The target is an HTH hxlR-type domain-containing protein from Methanomicrobia: MKKNSNGICLCPLEGIITTISKKWAILIISALGHHERLRFHDLMGVLEGISPKTLTDMLKELQKEGLIQREAFAEIPPRVEYYLTEDGKKLCEAVIPLIQWVENRDDIHQKNT

The starting design is a 64-residue minibinder: SPRAEALIFAIAASLMAEILQRSGGDPETRRRLRDEFRELERRYGPAVPPEIPEYYRRIFGIDQ

The target site is mostly helical. Its hydrophobic residues include Ile16, Ile26, Leu67, Leu91, Leu98 and Trp101, and its charged residues include Lys22, Glu65, Asp87, Lys90 and Arg105. The binder meets it mainly through the first two of its three helices.

All structures and binding effects here are computed, not measured. Each variant is made from the working design, the best so far, and compared with it.

## Variant 1: position 3

Problem: Binder Arg3, early in the first helix, forms a salt bridge with target Glu65. What follows from changing arginine 3 to isoleucine?

Solution: Predicted affinity falls sharply, and no reliable complex emerges. Putting a branched hydrocarbon in place of a charge partner for Glu65 may be the cause. The starting design stays.

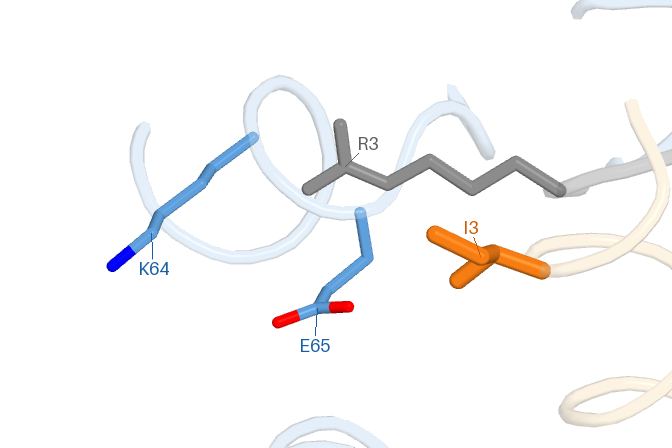
Arginine 3 (gray) to isoleucine (orange), with target Lys64 and Glu65 (blue). Each close-up shows one of several predicted models, with close polar atoms joined by dashes; the text goes by what most predictions agree on, which may be fewer bonds.

## Variant 2: position 3

Problem: What if the same partner of target Glu65 stays polar, with arginine 3 to glutamine?

Solution: This variant comes out far behind in the prediction, its placement uncertain. Polarity alone apparently cannot replace the salt bridge, at least within the starting interface. Arg3 is kept.

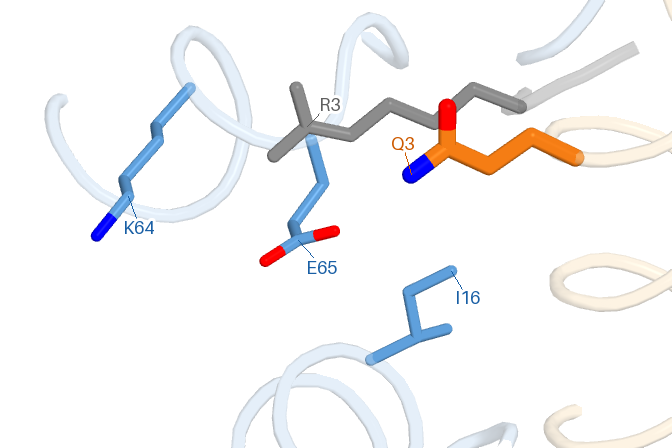
Arginine 3 to glutamine, with target Ile16, Lys64 and Glu65.

## Variant 3: position 32

Problem: In the binder's second helix, Arg32 lies against target Trp101. How does arginine 32 to isoleucine fare?

Solution: The substitution is predicted to impair binding and is dropped. Ile32 still meets Trp101, but a short, branched side chain may cover the indole ring less well than arginine's long, flat-ended one.

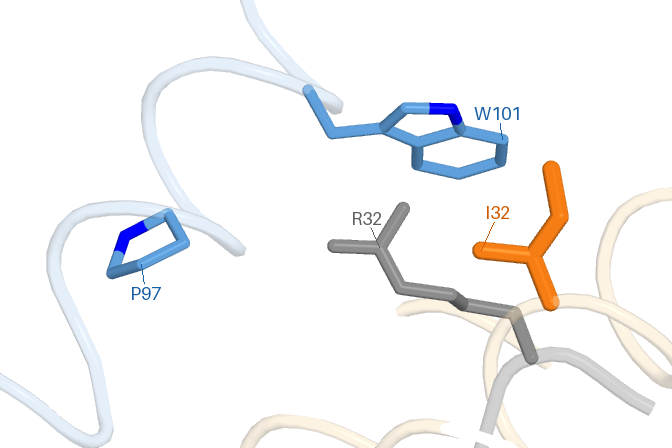
Arginine 32 to isoleucine, with target Pro97 and Trp101.

## Variant 4: position 7

Problem: Binder Leu7, in the first helix, sits among target Ile16, Ile17, Ile20, Glu65 and Leu67. What does leucine 7 to tyrosine do?

Solution: Predicted affinity rises, and Tyr7 enters the working design. It keeps target Ile20, Glu65 and Leu67 while exchanging Ile16 and Ile17 for Leu62. Target Lys22 now rests against binder Ile11 instead of Ser14. A longer ring with a polar tip probably suits this partly oily, partly acidic patch.

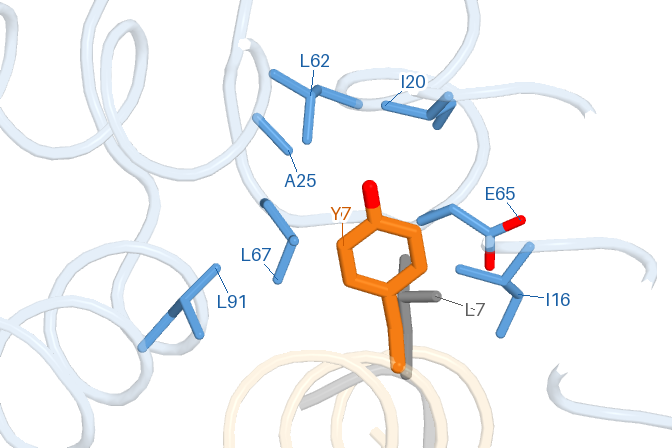
Leucine 7 to tyrosine, with target residues including Ile20, Leu62, Glu65 and Leu67.

## Variant 5: position 10

Problem: Binder Ala10, a helical turn further on, only grazes target Leu13 and Ile16. What is the effect of alanine 10 to aspartate?

Solution: It is predicted to improve binding and is carried forward. Asp10 forms a salt bridge with target Lys22, and binder Tyr7 gains contact with target Glu61, although binder Arg43 loses its bridge to target Glu93. The likely gain comes from giving Lys22 a charge partner.

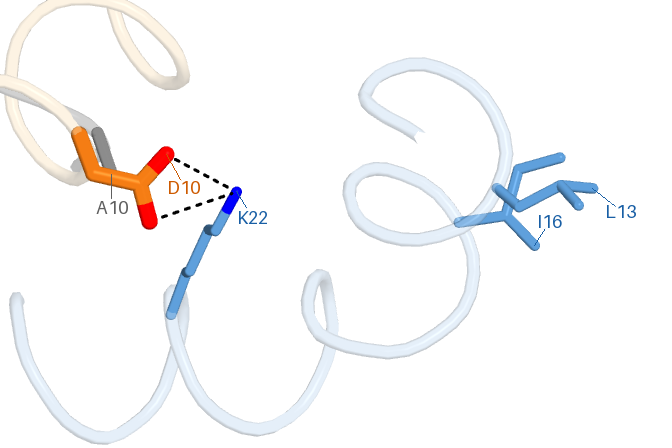
Alanine 10 to aspartate, with target Leu13, Ile16 and Lys22.

## Variant 6: position 8

Problem: Binder Ile8, in the first helix, presses against target Lys90 and Leu91. How does isoleucine 8 to glutamate compare?

Solution: Predicted affinity drops steeply, so Ile8 stays. The binder cannot be placed reliably. Burying a carboxylate against Leu91 plausibly costs more than any attraction to Lys90 repays.

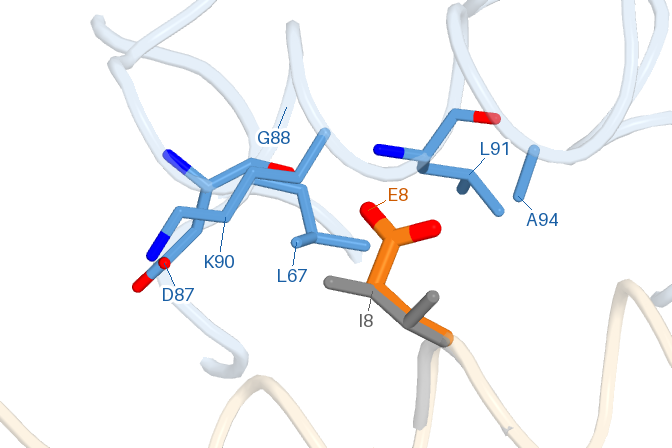
Isoleucine 8 to glutamate, overlaid on the earlier design's pose near target Leu67, Asp87, Lys90 and Leu91.

## Variant 7: position 36

Problem: Binder Glu36, in the second helix, leans on target Leu98. What comes of glutamate 36 to glutamine?

Solution: Predicted affinity is about the same, and Glu36 remains. Gln36 also meets Leu98, while binder Ser14 regains contact with target Lys22. The contact with Leu98 seems to depend more on side-chain shape than on charge.

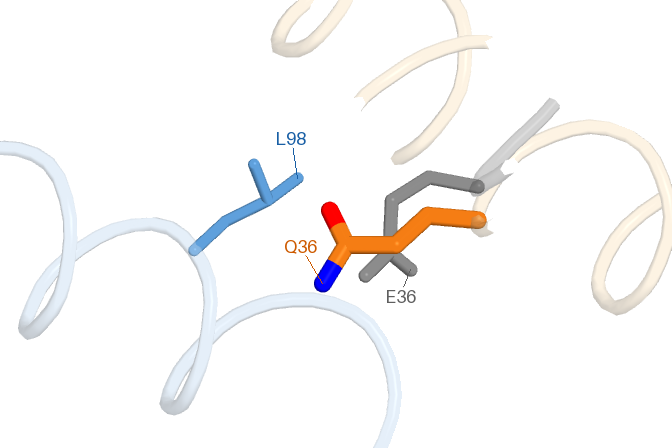
Glutamate 36 to glutamine, with target Leu98.

## Variant 8: position 49

Problem: Binder Pro49 lies in a loop and makes no consistent contact with the target. What does proline 49 to isoleucine do?

Solution: The variant comes out roughly level in the prediction and is not adopted. Ile49 finds no lasting partner either, which probably explains the result.

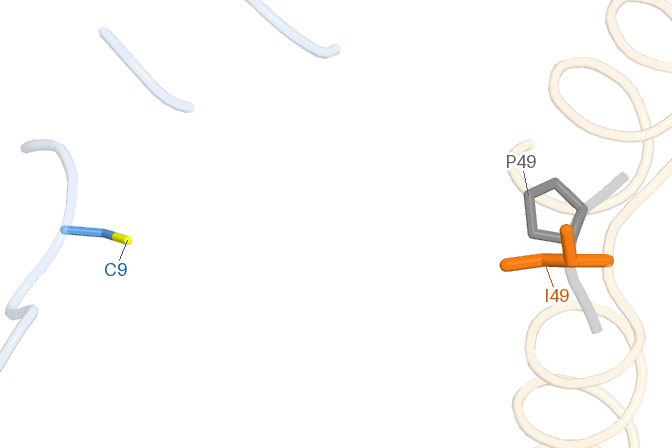
Proline 49 to isoleucine, with target Cys9.

## Variant 9: position 8

Problem: Binder Ile8 contacts target Lys90 and Leu91. What happens with a larger hydrophobic side chain, isoleucine 8 to tryptophan?

Solution: This is predicted to impair binding severely, leaving no trustworthy complex. The indole may be too big for the space. Taken with the glutamate result, this suggests that both size and hydrophobicity matter, and Ile8 is retained.

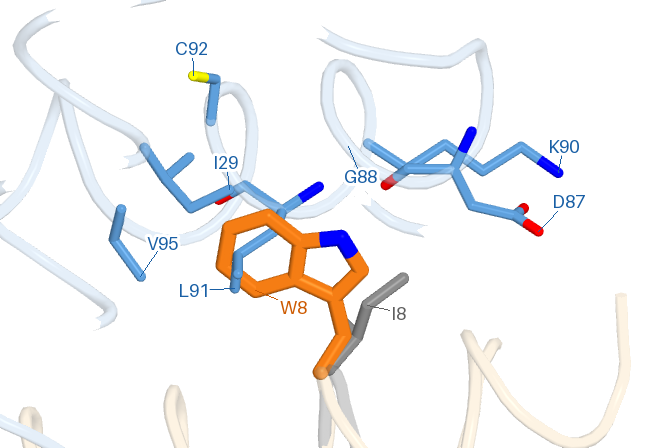
Isoleucine 8 to tryptophan, overlaid on the earlier design's pose near target Ile29, Lys90, Leu91 and Val95.

## Variant 10: positions 1, 15 and 33

Problem: Binder Ser1 makes a backbone hydrogen bond with target Asp87. Binder Leu15, in the first helix, nestles against target Ile26, Val95 and Leu98, while Leu33, in the second, brushes Leu98. What follows from serine 1 to aspartate, leucine 15 to tryptophan and leucine 33 to threonine?

Solution: The combination comes out far behind in the prediction and is discarded. With no dependable structure, the cause is open. Trp15 could crowd the hydrophobic patch, Asp1 could repel target Asp87, or Thr33 could weaken the binder's helix.

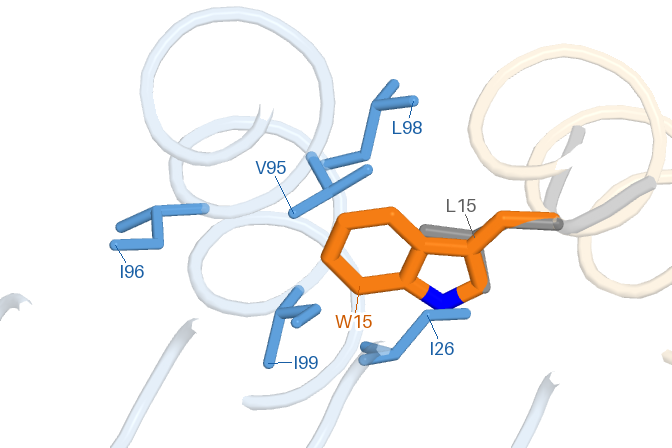
Leucine 15 to tryptophan, overlaid on the earlier design's pose near target Ile26, Val95 and Leu98.

## Variant 11: positions 10, 32 and 55

Problem: Binder Asp10 pairs with target Lys22, Arg32 lies on target Trp101, and Tyr55, in the binder's third helix, has no persistent partner. How do aspartate 10 to proline, arginine 32 to leucine and tyrosine 55 to serine fare together?

Solution: Predicted affinity falls a long way, and none is kept. The binding geometry is unresolved. Proline removes the charge facing Lys22 and may distort the first helix, but the other substitutions could contribute too.

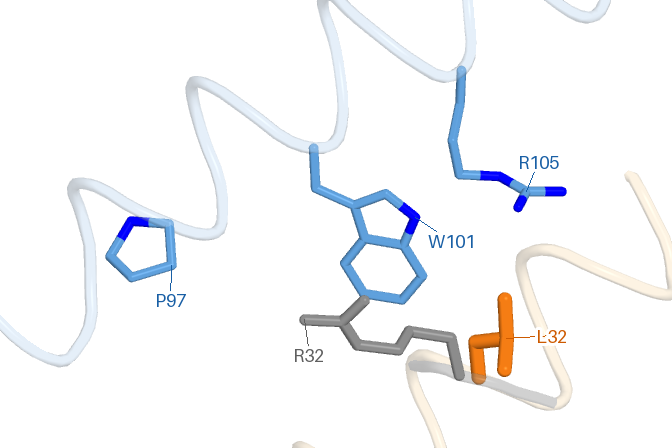
Arginine 32 to leucine, with target Pro97, Trp101 and Arg105.

## Variant 12: positions 5, 32 and 44

Problem: Binder Glu5 and Tyr44, in the first and second helices, each skim target Lys90, while binder Arg32 rests on target Trp101. What results from glutamate 5 to aspartate, arginine 32 to phenylalanine and tyrosine 44 to phenylalanine?

Solution: The variant comes out ahead in the prediction and becomes the working design. Phe32 contacts target Leu98 as well as Trp101, Phe44 settles against Lys90, and Asp5 sits near the like charge of target Asp87.

Elsewhere, binder Ser14 and Ile19 gain contact with target Lys22 and Leu98, respectively. Binder Glu18 gains a hydrogen bond to target Thr18, while binder Thr29 loses one to target Arg105. Aromatic packing by Phe32 is a plausible benefit, but no substitution can be credited alone.

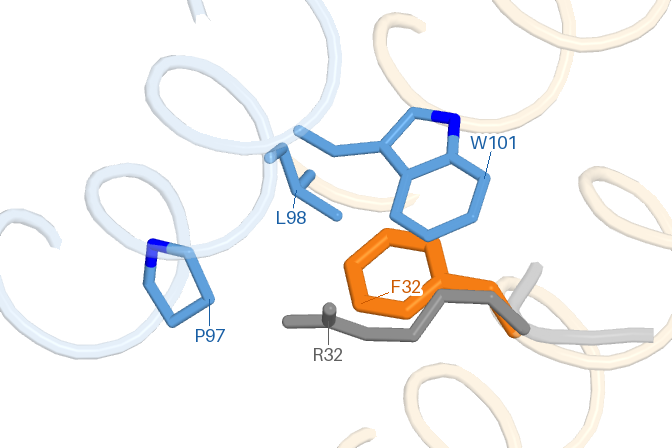
Arginine 32 to phenylalanine, with target Pro97, Leu98 and Trp101.

## Variant 13: position 5

Problem: Binder Asp5 now lies close to target Asp87, both negatively charged. What does aspartate 5 to leucine do?

Solution: Predicted affinity hardly moves, so Asp5 stays. Leu5 makes only glancing contact with target Asp87 and Lys90. Binder Leu15 loses target Ile17, and binder Glu18 loses target Ile16 and Thr18. These losses may offset any relief, or the repulsion may be mild.

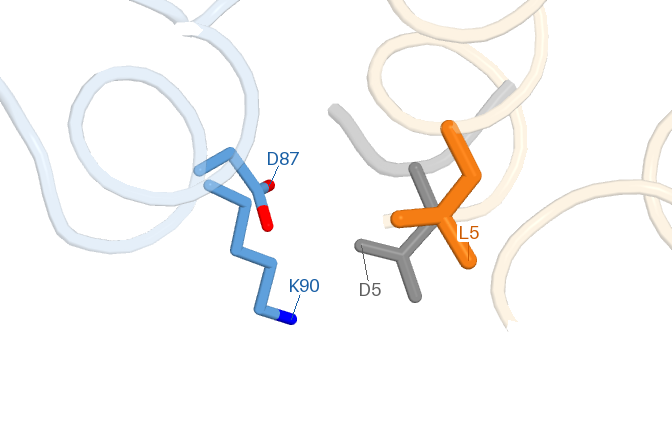
Aspartate 5 to leucine, with target Asp87 and Lys90.

## Variant 14: positions 11, 15 and 36

Problem: In the binder's first helix, Ile11 meets target Lys22, Ile26 and Leu91, and Leu15 meets target Ile17, Ile26, Val95 and Leu98. Binder Glu36 also touches Leu98. What comes of isoleucine 11 to phenylalanine, leucine 15 to histidine and glutamate 36 to proline?

Solution: Together they are predicted to impair binding greatly and are set aside. No credible complex is obtained. Bulk at position 11, polarity at 15 and a proline within the second helix are all possible causes.

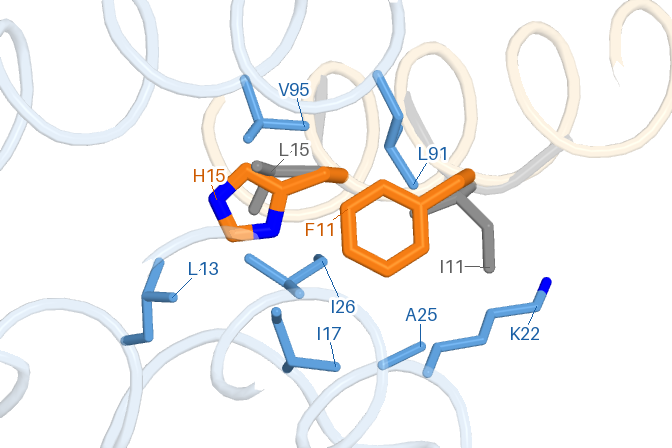
Isoleucine 11 to phenylalanine and leucine 15 to histidine, overlaid on the earlier design's pose near target Lys22, Ile26, Leu91 and Val95.

## Variant 15: positions 8, 15 and 29

Problem: Binder Ile8 now touches target Leu67 and Leu91, and binder Leu15 keeps its hydrophobic patch. Thr29, in the binder's second helix, lies against target Trp101 and hydrogen-bonds to it. How do isoleucine 8 to arginine, leucine 15 to histidine and threonine 29 to valine compare?

Solution: The variant trails badly in the prediction, with its position on the target unclear, and the working design stands. Arg8 and His15 probably bring polar groups onto oily surface, and Val29 lacks threonine's hydroxyl. Their effects cannot be separated.

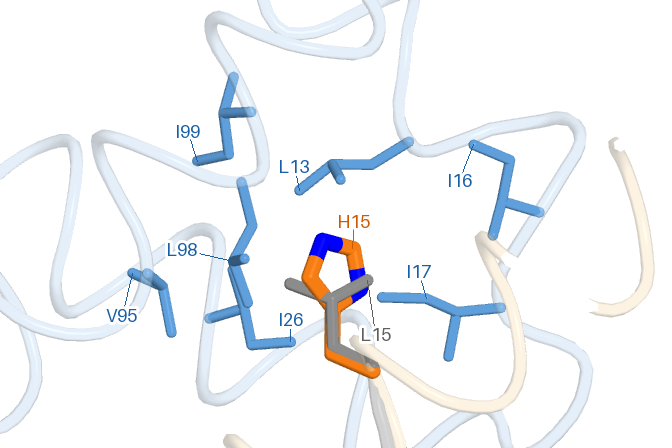
Leucine 15 to histidine, overlaid on the earlier design's pose near target Ile17, Ile26, Val95 and Leu98.

## Variant 16: position 22

Problem: Binder Arg22, late in the first helix, hydrogen-bonds to the backbone of target Gly15 and touches target Ile16. What is the effect of arginine 22 to methionine?

Solution: Predicted binding is essentially unchanged, and Arg22 remains. Met22 holds no regular contact with the target, suggesting that arginine's contacts here add little.

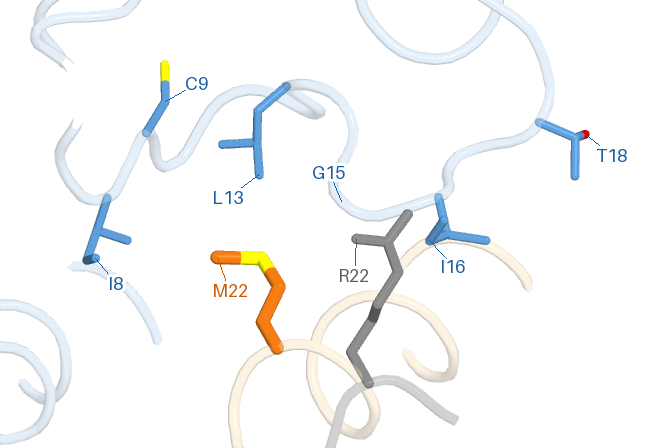
Arginine 22 to methionine, with target residues including Gly15, Ile16 and Thr18.

## Variant 17: position 3

Problem: Binder Arg3 still pairs with target Glu65 and also lies near the like charge of target Lys64. How does arginine 3 to alanine fare?

Solution: It comes out about even in the prediction and is not adopted. Ala3 scarcely reaches Glu65, binder Leu15 loses target Ile17, and binder Glu18 loses target Ile16 and Thr18. The salt bridge thus appears dispensable here. Contacts gained since the isoleucine and glutamine variants may compensate, or small, helix-favoring alanine may fit more easily.

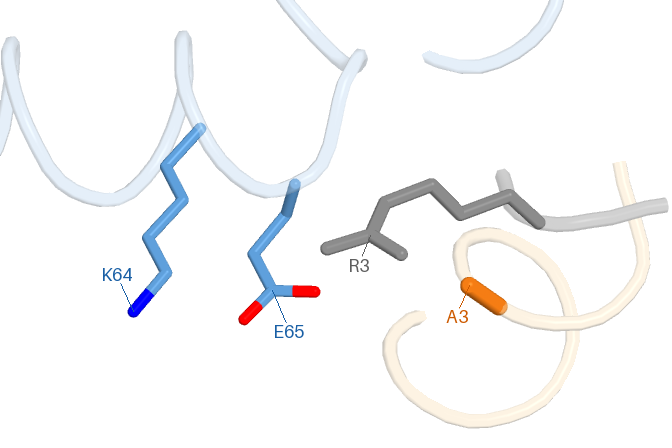
Arginine 3 to alanine, with target Lys64 and Glu65.

## Variant 18: position 7

Problem: Binder Tyr7 hydrogen-bonds to target Glu61 and lies against it and target Leu62, Glu65 and Leu67. What does tyrosine 7 to glutamine do?

Solution: Predicted affinity falls, so Tyr7 is kept. Gln7 only brushes Glu65 and Leu67. Binder Ile11 and Leu15 lose target Lys22 and Ile17, respectively, and binder Glu18 loses its hydrogen bond to target Thr18. The ring probably fills space that glutamine cannot, helping to seat the helix.

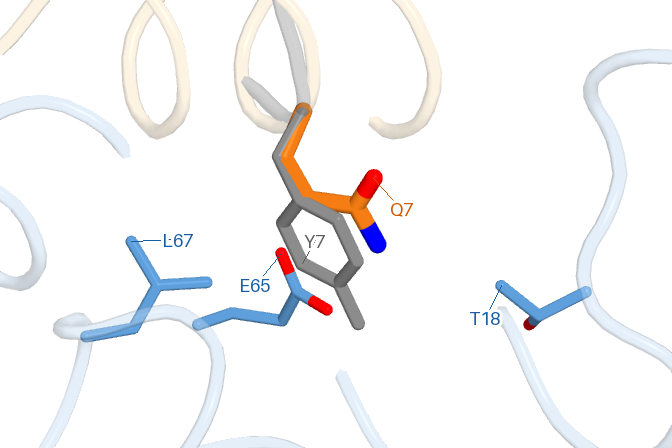
Tyrosine 7 to glutamine, with the old binder overlaid on the new pose beside target Thr18, Glu65 and Leu67.

## The resulting design

Variant 12 is the best overall, far ahead of the start in predicted binding: SPRADAYIFDIAASLMAEILQRSGGDPETRRFLRDEFRELERRFGPAVPPEIPEYYRRIFGIDQ

It carries Asp5, Tyr7, Asp10, Phe32 and Phe44, and its modelled interface is confident.

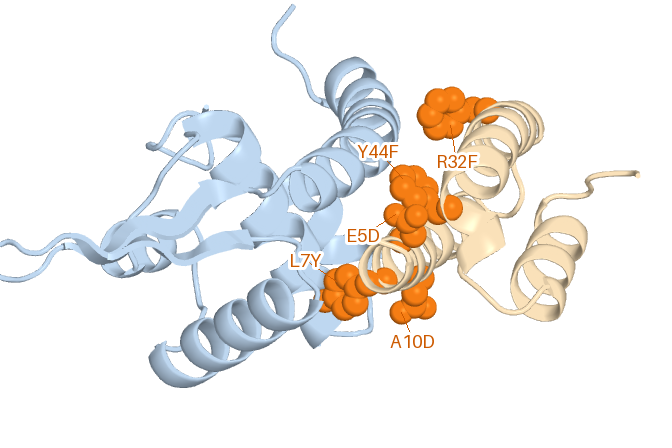
The whole final complex, with the target pale blue, the binder pale orange and side chains that differ from the start as orange spheres.

## What this target wants

The predictions favor a first helix with a closely fitted hydrophobic face. Binder position 7 suits tyrosine, which reaches target Glu61, Leu62 and Leu67. Medium-sized aliphatic residues at binder positions 8, 11 and 15 cover target Ile26, Leu91, Val95 and Leu98, though only position 8 is tested alone. Aspartate at binder position 10 supplies a partner for target Lys22.

On the second helix, the favored design sets Phe32 against target Leu98 and Trp101 and Phe44 against target Lys90, although these arrive together with Asp5. Binder positions 5, 22, 36 and 49 tolerate leucine, methionine, glutamine and isoleucine, respectively. Position 3 accepts alanine in the final design, but neither isoleucine nor glutamine in the starting one.

The predictions argue against charge or great bulk at binder position 8, glutamine at 7 and isoleucine at 32. More tentatively, they discourage bulky or polar replacements across positions 11 and 15, and proline within either interface helix.